# Interface edits in a minibinder against a bacterial CBS domain-containing protein

The target is a bacterial CBS domain-containing protein.

Target sequence: MTTRARDVMTPDPACCSHNATVDEVAKMMVQNNCGEIPVIDAQDRVIGVVTDRDIVCRVVAEGKNPTGHTIEGCMTQPVVTVPVDAPLDEVVSAMERHQIRRVPVVDESGCCTGIISQADVARKGPEHEVAERVREVSRDSGRSRSGIF

Starting binder sequence: SSLAELKQLILQLIAMMGKKVPEMSAQEKKIWLEKVDKLRKAGPDNPEVLAFFNEPYIKKFIEEVKANQ

A model of the two together, with the target as the first chain:
Amino acid sequence: MTTRARDVMTPDPACCSHNATVDEVAKMMVQNNCGEIPVIDAQDRVIGVVTDRDIVCRVVAEGKNPTGHTIEGCMTQPVVTVPVDAPLDEVVSAMERHQIRRVPVVDESGCCTGIISQADVARKGPEHEVAERVREVSRDSGRSRSGIF
Amino acid sequence: SSLAELKQLILQLIAMMGKKVPEMSAQEKKIWLEKVDKLRKAGPDNPEVLAFFNEPYIKKFIEEVKANQ
């Protein structure tokens, strides 16, 4: 069986509107204990990602009131995304090619359905997938303590 | 680790700056200034912390909060 983006992703990530202000997104990061949030447009399509570094650098570099600026002005673009049915090796290739540690997962309409981190890939990647096929006899779960890097 | 903690403090300060200073309660002003002091102590030589405190908007916000305690 081929591992797909949907098999390793964290579903339903917190997302922010492109019209959200910098302070509102900072609040979301604090409340969700996360350092990056997908940015969506009025049609719920992913158009970018904003990181804690983007916010810190924007306030520091520009000296601007965080309530006066939308996240659209400081988010990372263009966003790299993968489809929910993408094979995991495509996800890994996208991360390597674009030098990113997290990638939004989108449906056919471009709407966010999940996010994949490098940690998700490491825990559920090709070596984990090999261990899983073991598996009816032993724990089919990806919890094999052996065989992981 | 310590860099992640410094970023978290900066994010917390920015999140609270969503209110204008006259709209902040006395308790919010006190907590905000306590976090400012915590950030100064935690990263006195960190370039991002130094740059944060040198920004004119941040300096003005600090002055305004202190004046309106």
């Amino acid at each position: 069986m081929t591992t797909r983006a949907r098999d390793v992703m964290t579903p339903d990530p917190a997302c922010c509107s492109h019209n959200a202000t910098v302070d509102e997104v900072a609040k979301m990061m604090v409340q969700n204990n996360c350092g990056e949030i997908p940015v969506i447009d009025a049609q719920d399509r992913v158009i970018g990602v904003v990181t804690d570094r983007d916010i810190v650098c924007r306030v520091v570099a520009e000296g601007k009131n965080p309530t006066g600026h939308t996240i659209e002005g400081c988010m990372t673009q263009p966003v790299v995304t993968v489809p929910v049915d993408a094979p995991l090796d495509e996800v890994v290739s996208a991360m390597e090619r674009h030098q990113i540690r997290r990638v939004p997962v989108v449906d056919e309409s471009g709407c966010c359905t999940g996010i994949i981190s490098q940690a998700d890939v490491a825990r559920k990647g090709p070596e984990h997938e090999v261990a899983e096929r073991v598996r009816e006899v032993s724990r089919d779960s990806g919890r094999s303590r052996s065989g992981i890097f | 680790s310590s860099l992640a903690e410094l970023k978290q403090l900066i994010l917390q300060l920015i999140a609270m700056m969503g209110k204008k200073v006259p709209e902040m309660s006395a308790q919010e002003k006190k907590i905000w200034l306590e976090k400012v002091d915590k950030l100064r102590k935690a990263g006195p030589d960190n370039p991002e912390v130094l740059a944060f405190f040198n920004e004119p908007y941040i300096k003005k916000f600090i002055e305004e909060v202190k004046a309106n305690q």

Every structure and binding outcome here is computed, and none comes from a measurement.

## A51L

Problem: Binder A51, in helix 3, rests against target V60. What happens to predicted affinity when A51L is introduced?

Solution: Predicted affinity holds steady, and the starting design remains the incumbent, the best so far. Leucine touches only V60, so its extra bulk apparently adds little.

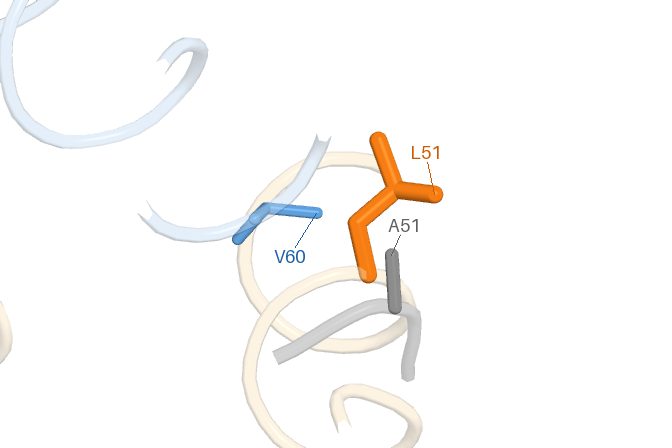
A51L beside target V60, with the old side chain gray, the new one orange and the target blue. These views use one predicted model apiece and draw its polar contacts as dashes; the description keeps to bonds found in a majority of the models.

## I14M

Problem: Binder I14, in helix 1, sits among target A26, V59 and P66. Does I14M weaken or strengthen the modelled grip?

Solution: It weakens the modelled grip greatly. No reliable binding pose emerges, so the new contacts are unknown. Methionine is also hydrophobic, which suggests that isoleucine's compact, branched shape matters.

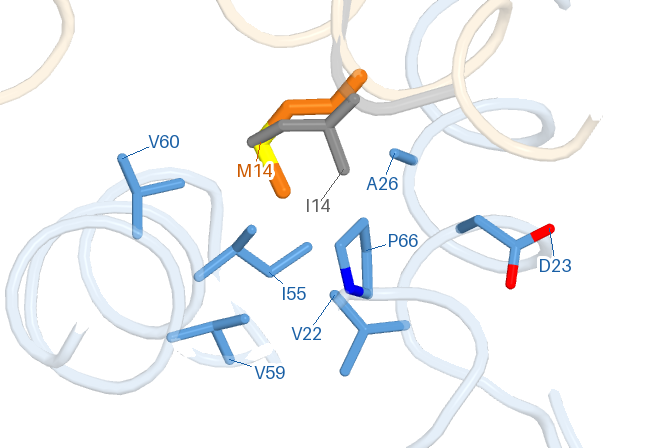
I14M among target residues including A26, V59 and P66.

## A15Y

Problem: Binder A15, in helix 1, lies against target A26 and K27. What consequence does A15Y have for predicted binding?

Solution: Predicted binding becomes weaker, and the binder's placement is uncertain. An aromatic ring may be too large for the space between the two helices.

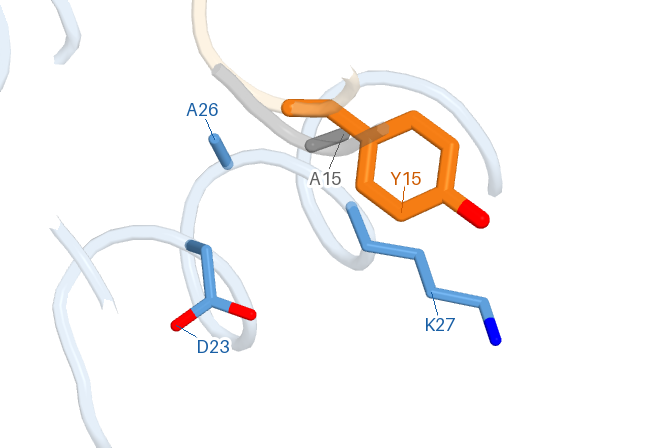
A15Y beside target D23, A26 and K27.

## I14K

Problem: Binder I14 contacts the target's nonpolar A26, V59 and P66. What happens to computed affinity with I14K?

Solution: Computed affinity falls steeply. There is no dependable pose to inspect, but burying a charge in this patch is probably costly.

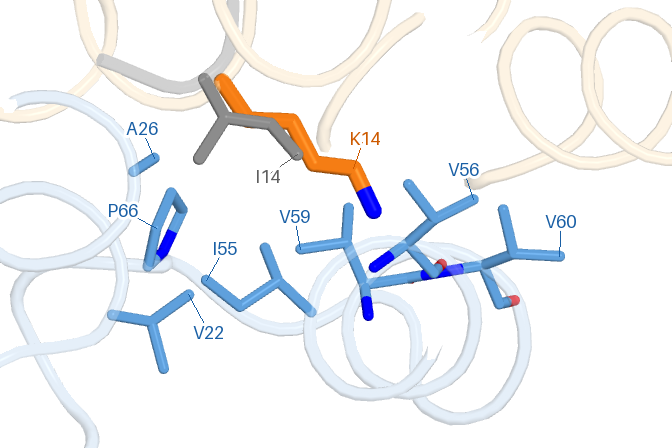
I14K laid onto the incumbent's pose, near target A26, I55, V59 and P66.

## K20H

Problem: Binder K20, in a loop, makes no lasting contact with the target. Does K20H loosen or tighten the predicted grip?

Solution: Neither: the predicted grip is essentially unchanged, and the incumbent stays. Histidine also fails to engage the target consistently, which likely explains the tolerance.

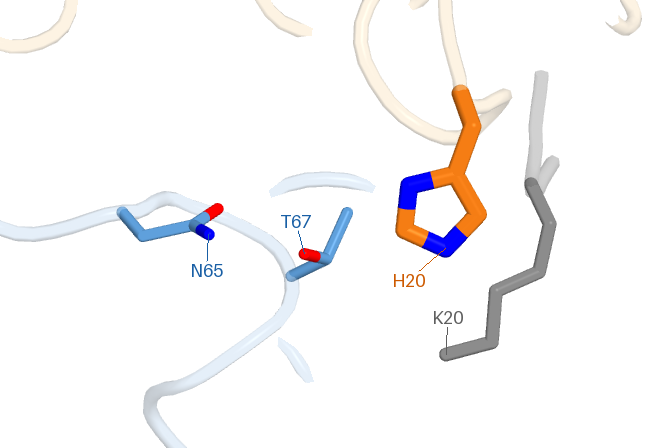
K20H with target N65 and T67.

## L11F

Problem: Binder L11, in helix 1, nestles among target A26, M29, D52 and I55. What does L11F do to modelled binding?

Solution: Modelled binding becomes much weaker, with no trustworthy arrangement of the complex. A pocket that accommodates leucine may lack room for a rigid ring.

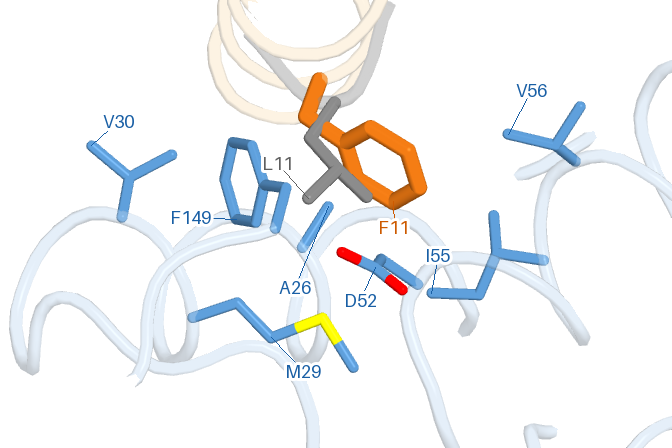
L11F among target residues including A26, M29, D52 and I55.

## I10K

Problem: Binder I10, in helix 1, leans on target V56. How does predicted affinity respond to I10K?

Solution: Predicted affinity drops sharply, so the starting design is still the incumbent. The pose is too uncertain to give contacts, but charged lysine is plausibly a poor cover for valine.

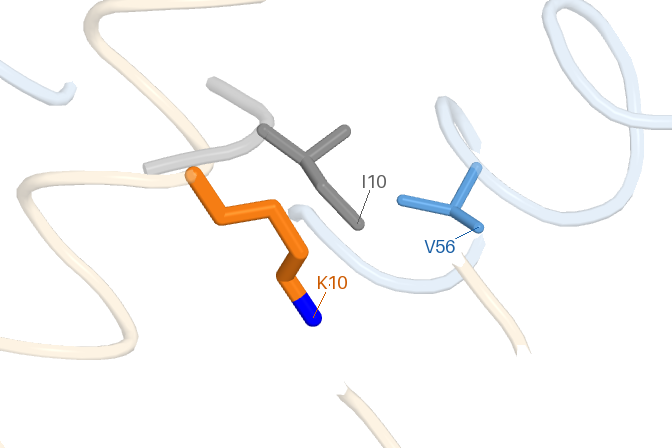
I10K beside target V56.

## I14E

Problem: Binder I14 fills the space by target A26, V59 and P66. Does the acidic replacement I14E weaken or strengthen the computed grip?

Solution: It weakens the computed grip severely and leaves the pose unresolved. Both charges fare badly here, pointing to the cost of stripping water from a charged group, whatever its sign.

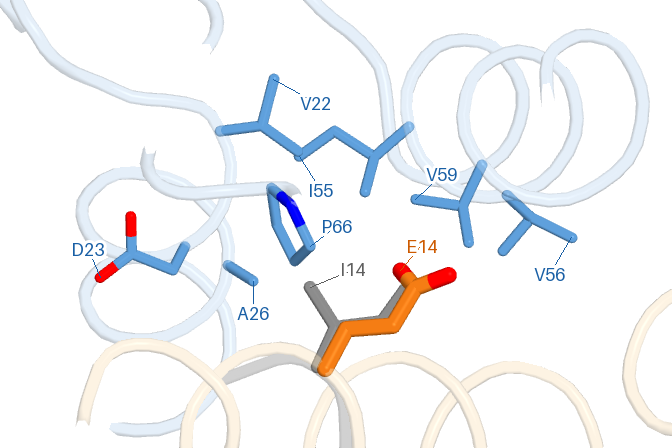
I14E laid onto the incumbent's pose, near target D23, A26, V59 and P66.

## K7R

Problem: Binder K7, in helix 1, only grazes target D52. What consequence does K7R have for predicted binding?

Solution: Predicted binding becomes much stronger, and this variant becomes the incumbent. Arginine lies against target D52, R53 and V56, while binder F52 gains contact with target V60. The broad guanidinium group probably adds enough packing to outweigh the nearby positive charge of R53.

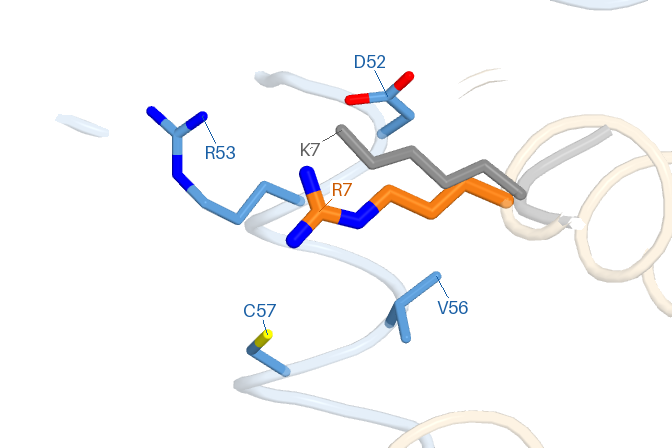
K7R with target D52, R53, V56 and C57.

## A15N

Problem: In the incumbent, binder A15 still touches target A26 and K27. What happens to modelled affinity when A15N is introduced?

Solution: Modelled affinity falls a long way. Asparagine keeps K27 but loses A26, and a new hydrogen bond from binder Q8 to the backbone of target C34 does not compensate. Together with A15Y, this suggests that the site suits a small side chain.

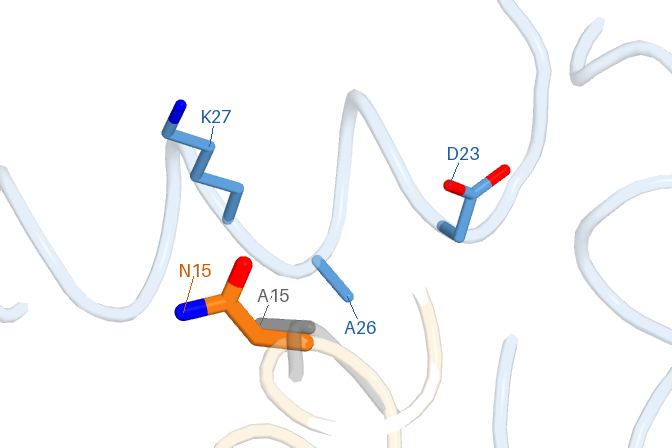
A15N beside target D23, A26 and K27.

## G18K

Problem: Binder G18, in helix 1, brushes target D23 and T67. Is the predicted grip weaker or stronger with G18K?

Solution: The predicted grip is far weaker, and the binder cannot be placed reliably. Lysine might seem a partner for D23, but glycine's lack of a side chain may be what lets the helix approach.

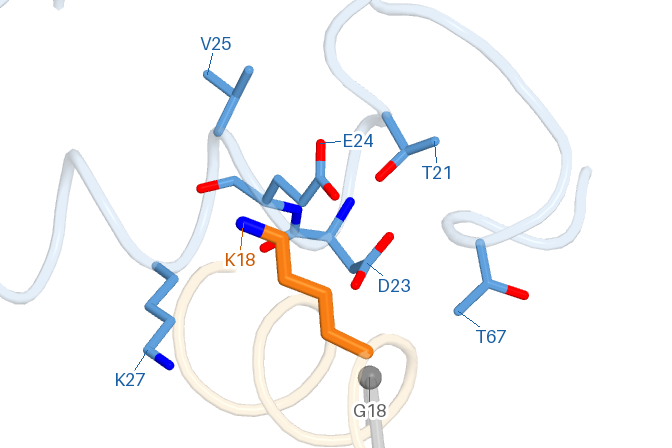
G18K laid onto the incumbent's pose, near target D23, E24, K27 and T67.

## E48Y

Problem: Binder E48, in helix 3, contacts target V56. What effect does E48Y have on computed binding?

Solution: Computed binding becomes stronger, and E48Y joins K7R in the incumbent. Tyrosine reaches target V56, C57 and A61, a largely nonpolar surface that probably suits a ring better than a carboxylate. Contacts also shift elsewhere: binder I14 gains target V22, for example, while binder I10 and Q12 lose target V56 and V30, respectively.

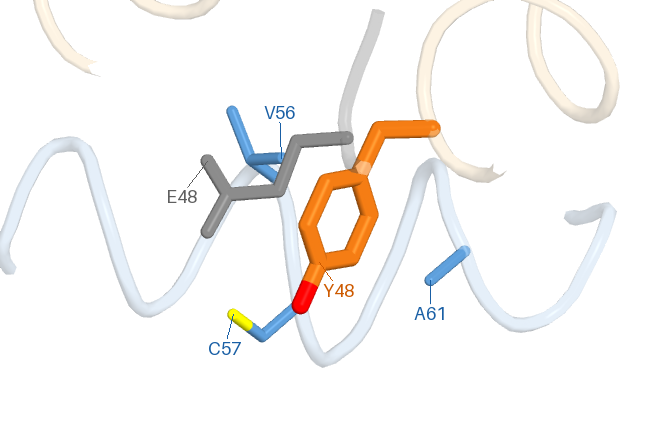
E48Y with target V56, C57 and A61.

## Y57A

Problem: Binder Y57, in helix 4, lies along target loop residues N65 and T67. What happens to predicted affinity with Y57A?

Solution: Predicted affinity holds steady, and the incumbent keeps tyrosine. Alanine still touches N65, though not T67, so the ring seems to contribute little.

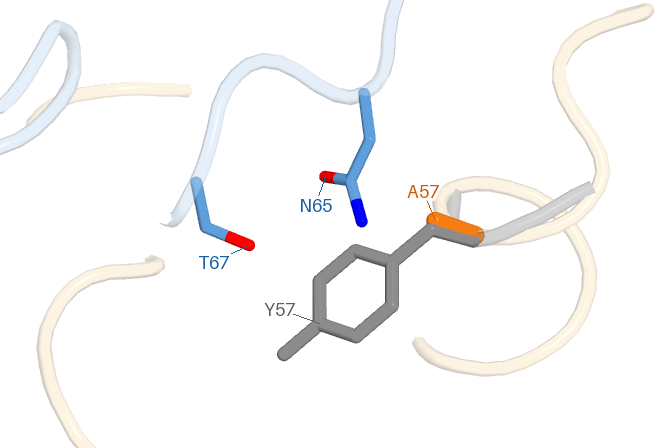
Y57A beside target N65 and T67.

## R7K

Problem: Binder R7 now forms a salt bridge with target D52 and presses against target R53 and V56. Does the reversal R7K weaken or strengthen the modelled grip?

Solution: It weakens the modelled grip greatly, so arginine stays. Lysine preserves the salt bridge but loses R53 and V56, and several other contacts rearrange. Arginine's advantage therefore appears to come from packing beyond the charge pair.

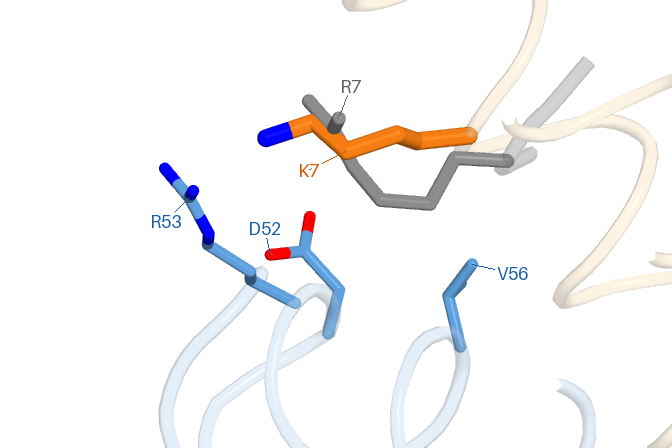
R7K with target D52, R53 and V56.

## E55N

Problem: Binder E55, in a loop, meets target G63, K64 and N65. What consequence does E55N have for predicted binding?

Solution: Predicted binding becomes stronger, and E55N is carried forward. Asparagine touches G63 and hydrogen-bonds to the backbone of target V60 and K64. Unlike a carboxylate, its amide can donate hydrogen bonds, which may help. Wider shifts could also contribute: binder I10 and Q12 recover their contacts and binder M17 reaches target P66, although binder Y48 loses target C57 and A61.

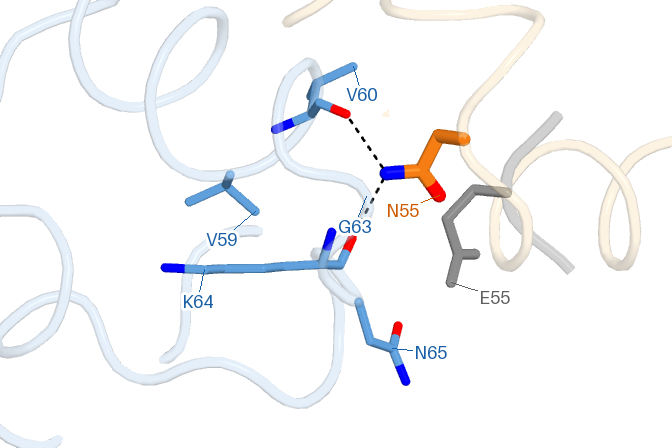
E55N with target V59, V60, G63, K64 and N65.

## M24K

Problem: Binder M24, in a loop, has no consistent partner on the target. What happens to computed affinity with M24K?

Solution: Computed affinity stays about level, and the edit is not kept. Lysine likewise finds no partner, probably because it lies outside the interface. Binder M17 loses target P66 at no evident cost.

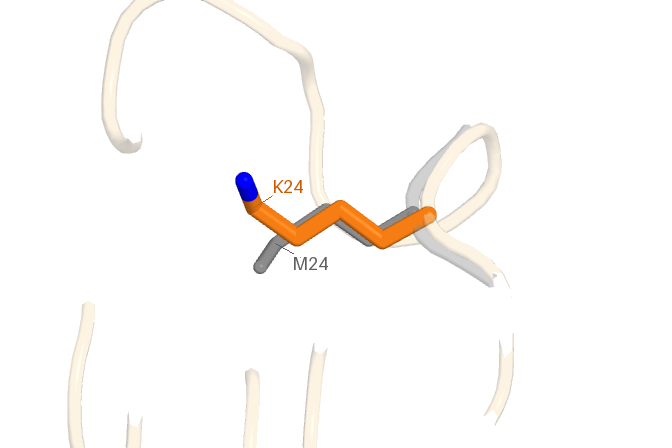
M24K, with no target residue close enough to be drawn.

## N55D

Problem: Binder N55 touches target G63 and hydrogen-bonds to the backbone of target V60 and K64. Does N55D weaken or strengthen the predicted grip?

Solution: Neither: the predicted grip is much the same, and asparagine stays. Aspartate retains G63 and the K64 bond but loses the V60 bond. Asparagine's edge over glutamate thus probably owes more to its shorter length than to its neutrality or that extra bond.

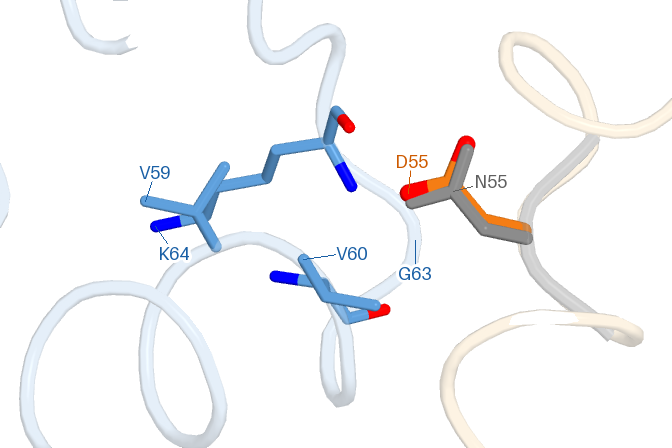
N55D with target V59, V60, G63 and K64.

## What this target wants from a binder

The best variant in the series carries K7R, E48Y and E55N, and its predicted binding is far stronger than that of the starting design.

Final binder sequence: SSLAELRQLILQLIAMMGKKVPEMSAQEKKIWLEKVDKLRKAGPDNPYVLAFFNNPYIKKFIEEVKANQ

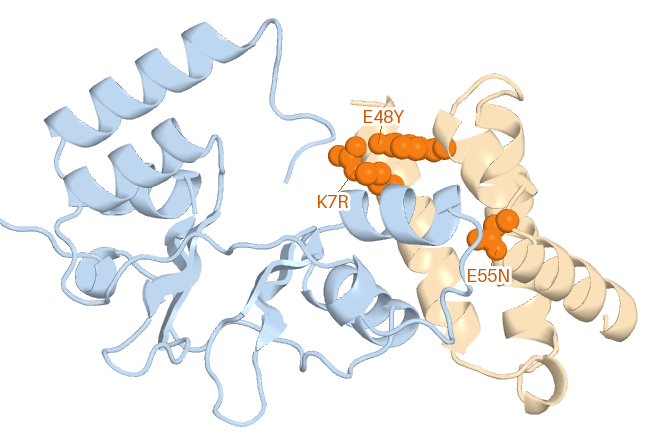
The whole final complex, with the target pale blue, the binder pale orange and the side chains that differ from the start as orange spheres.

The predictions favor a closely fitted hydrophobic face on binder helix 1: I10 against target V56, L11 among target A26, M29 and I55, and I14 by target V22, A26 and P66. They also favor small residues at binder positions 15 and 18, and arginine at 7, where it pairs with target D52 and covers R53 and V56.

Beyond that helix, they prefer tyrosine to glutamate at binder position 48, next to target V56, and a short polar residue at 55, asparagine or aspartate, that can hydrogen-bond to the backbone of target K64. Binder positions 20, 24, 51 and 57 each tolerate the one replacement tried.

The changes they disfavor all lie in binder helix 1: lysine at 7 or 10, either charge at 14, larger side chains at 11, 15 or 18, and even methionine at 14. On this face, shape appears to matter along with hydrophobicity.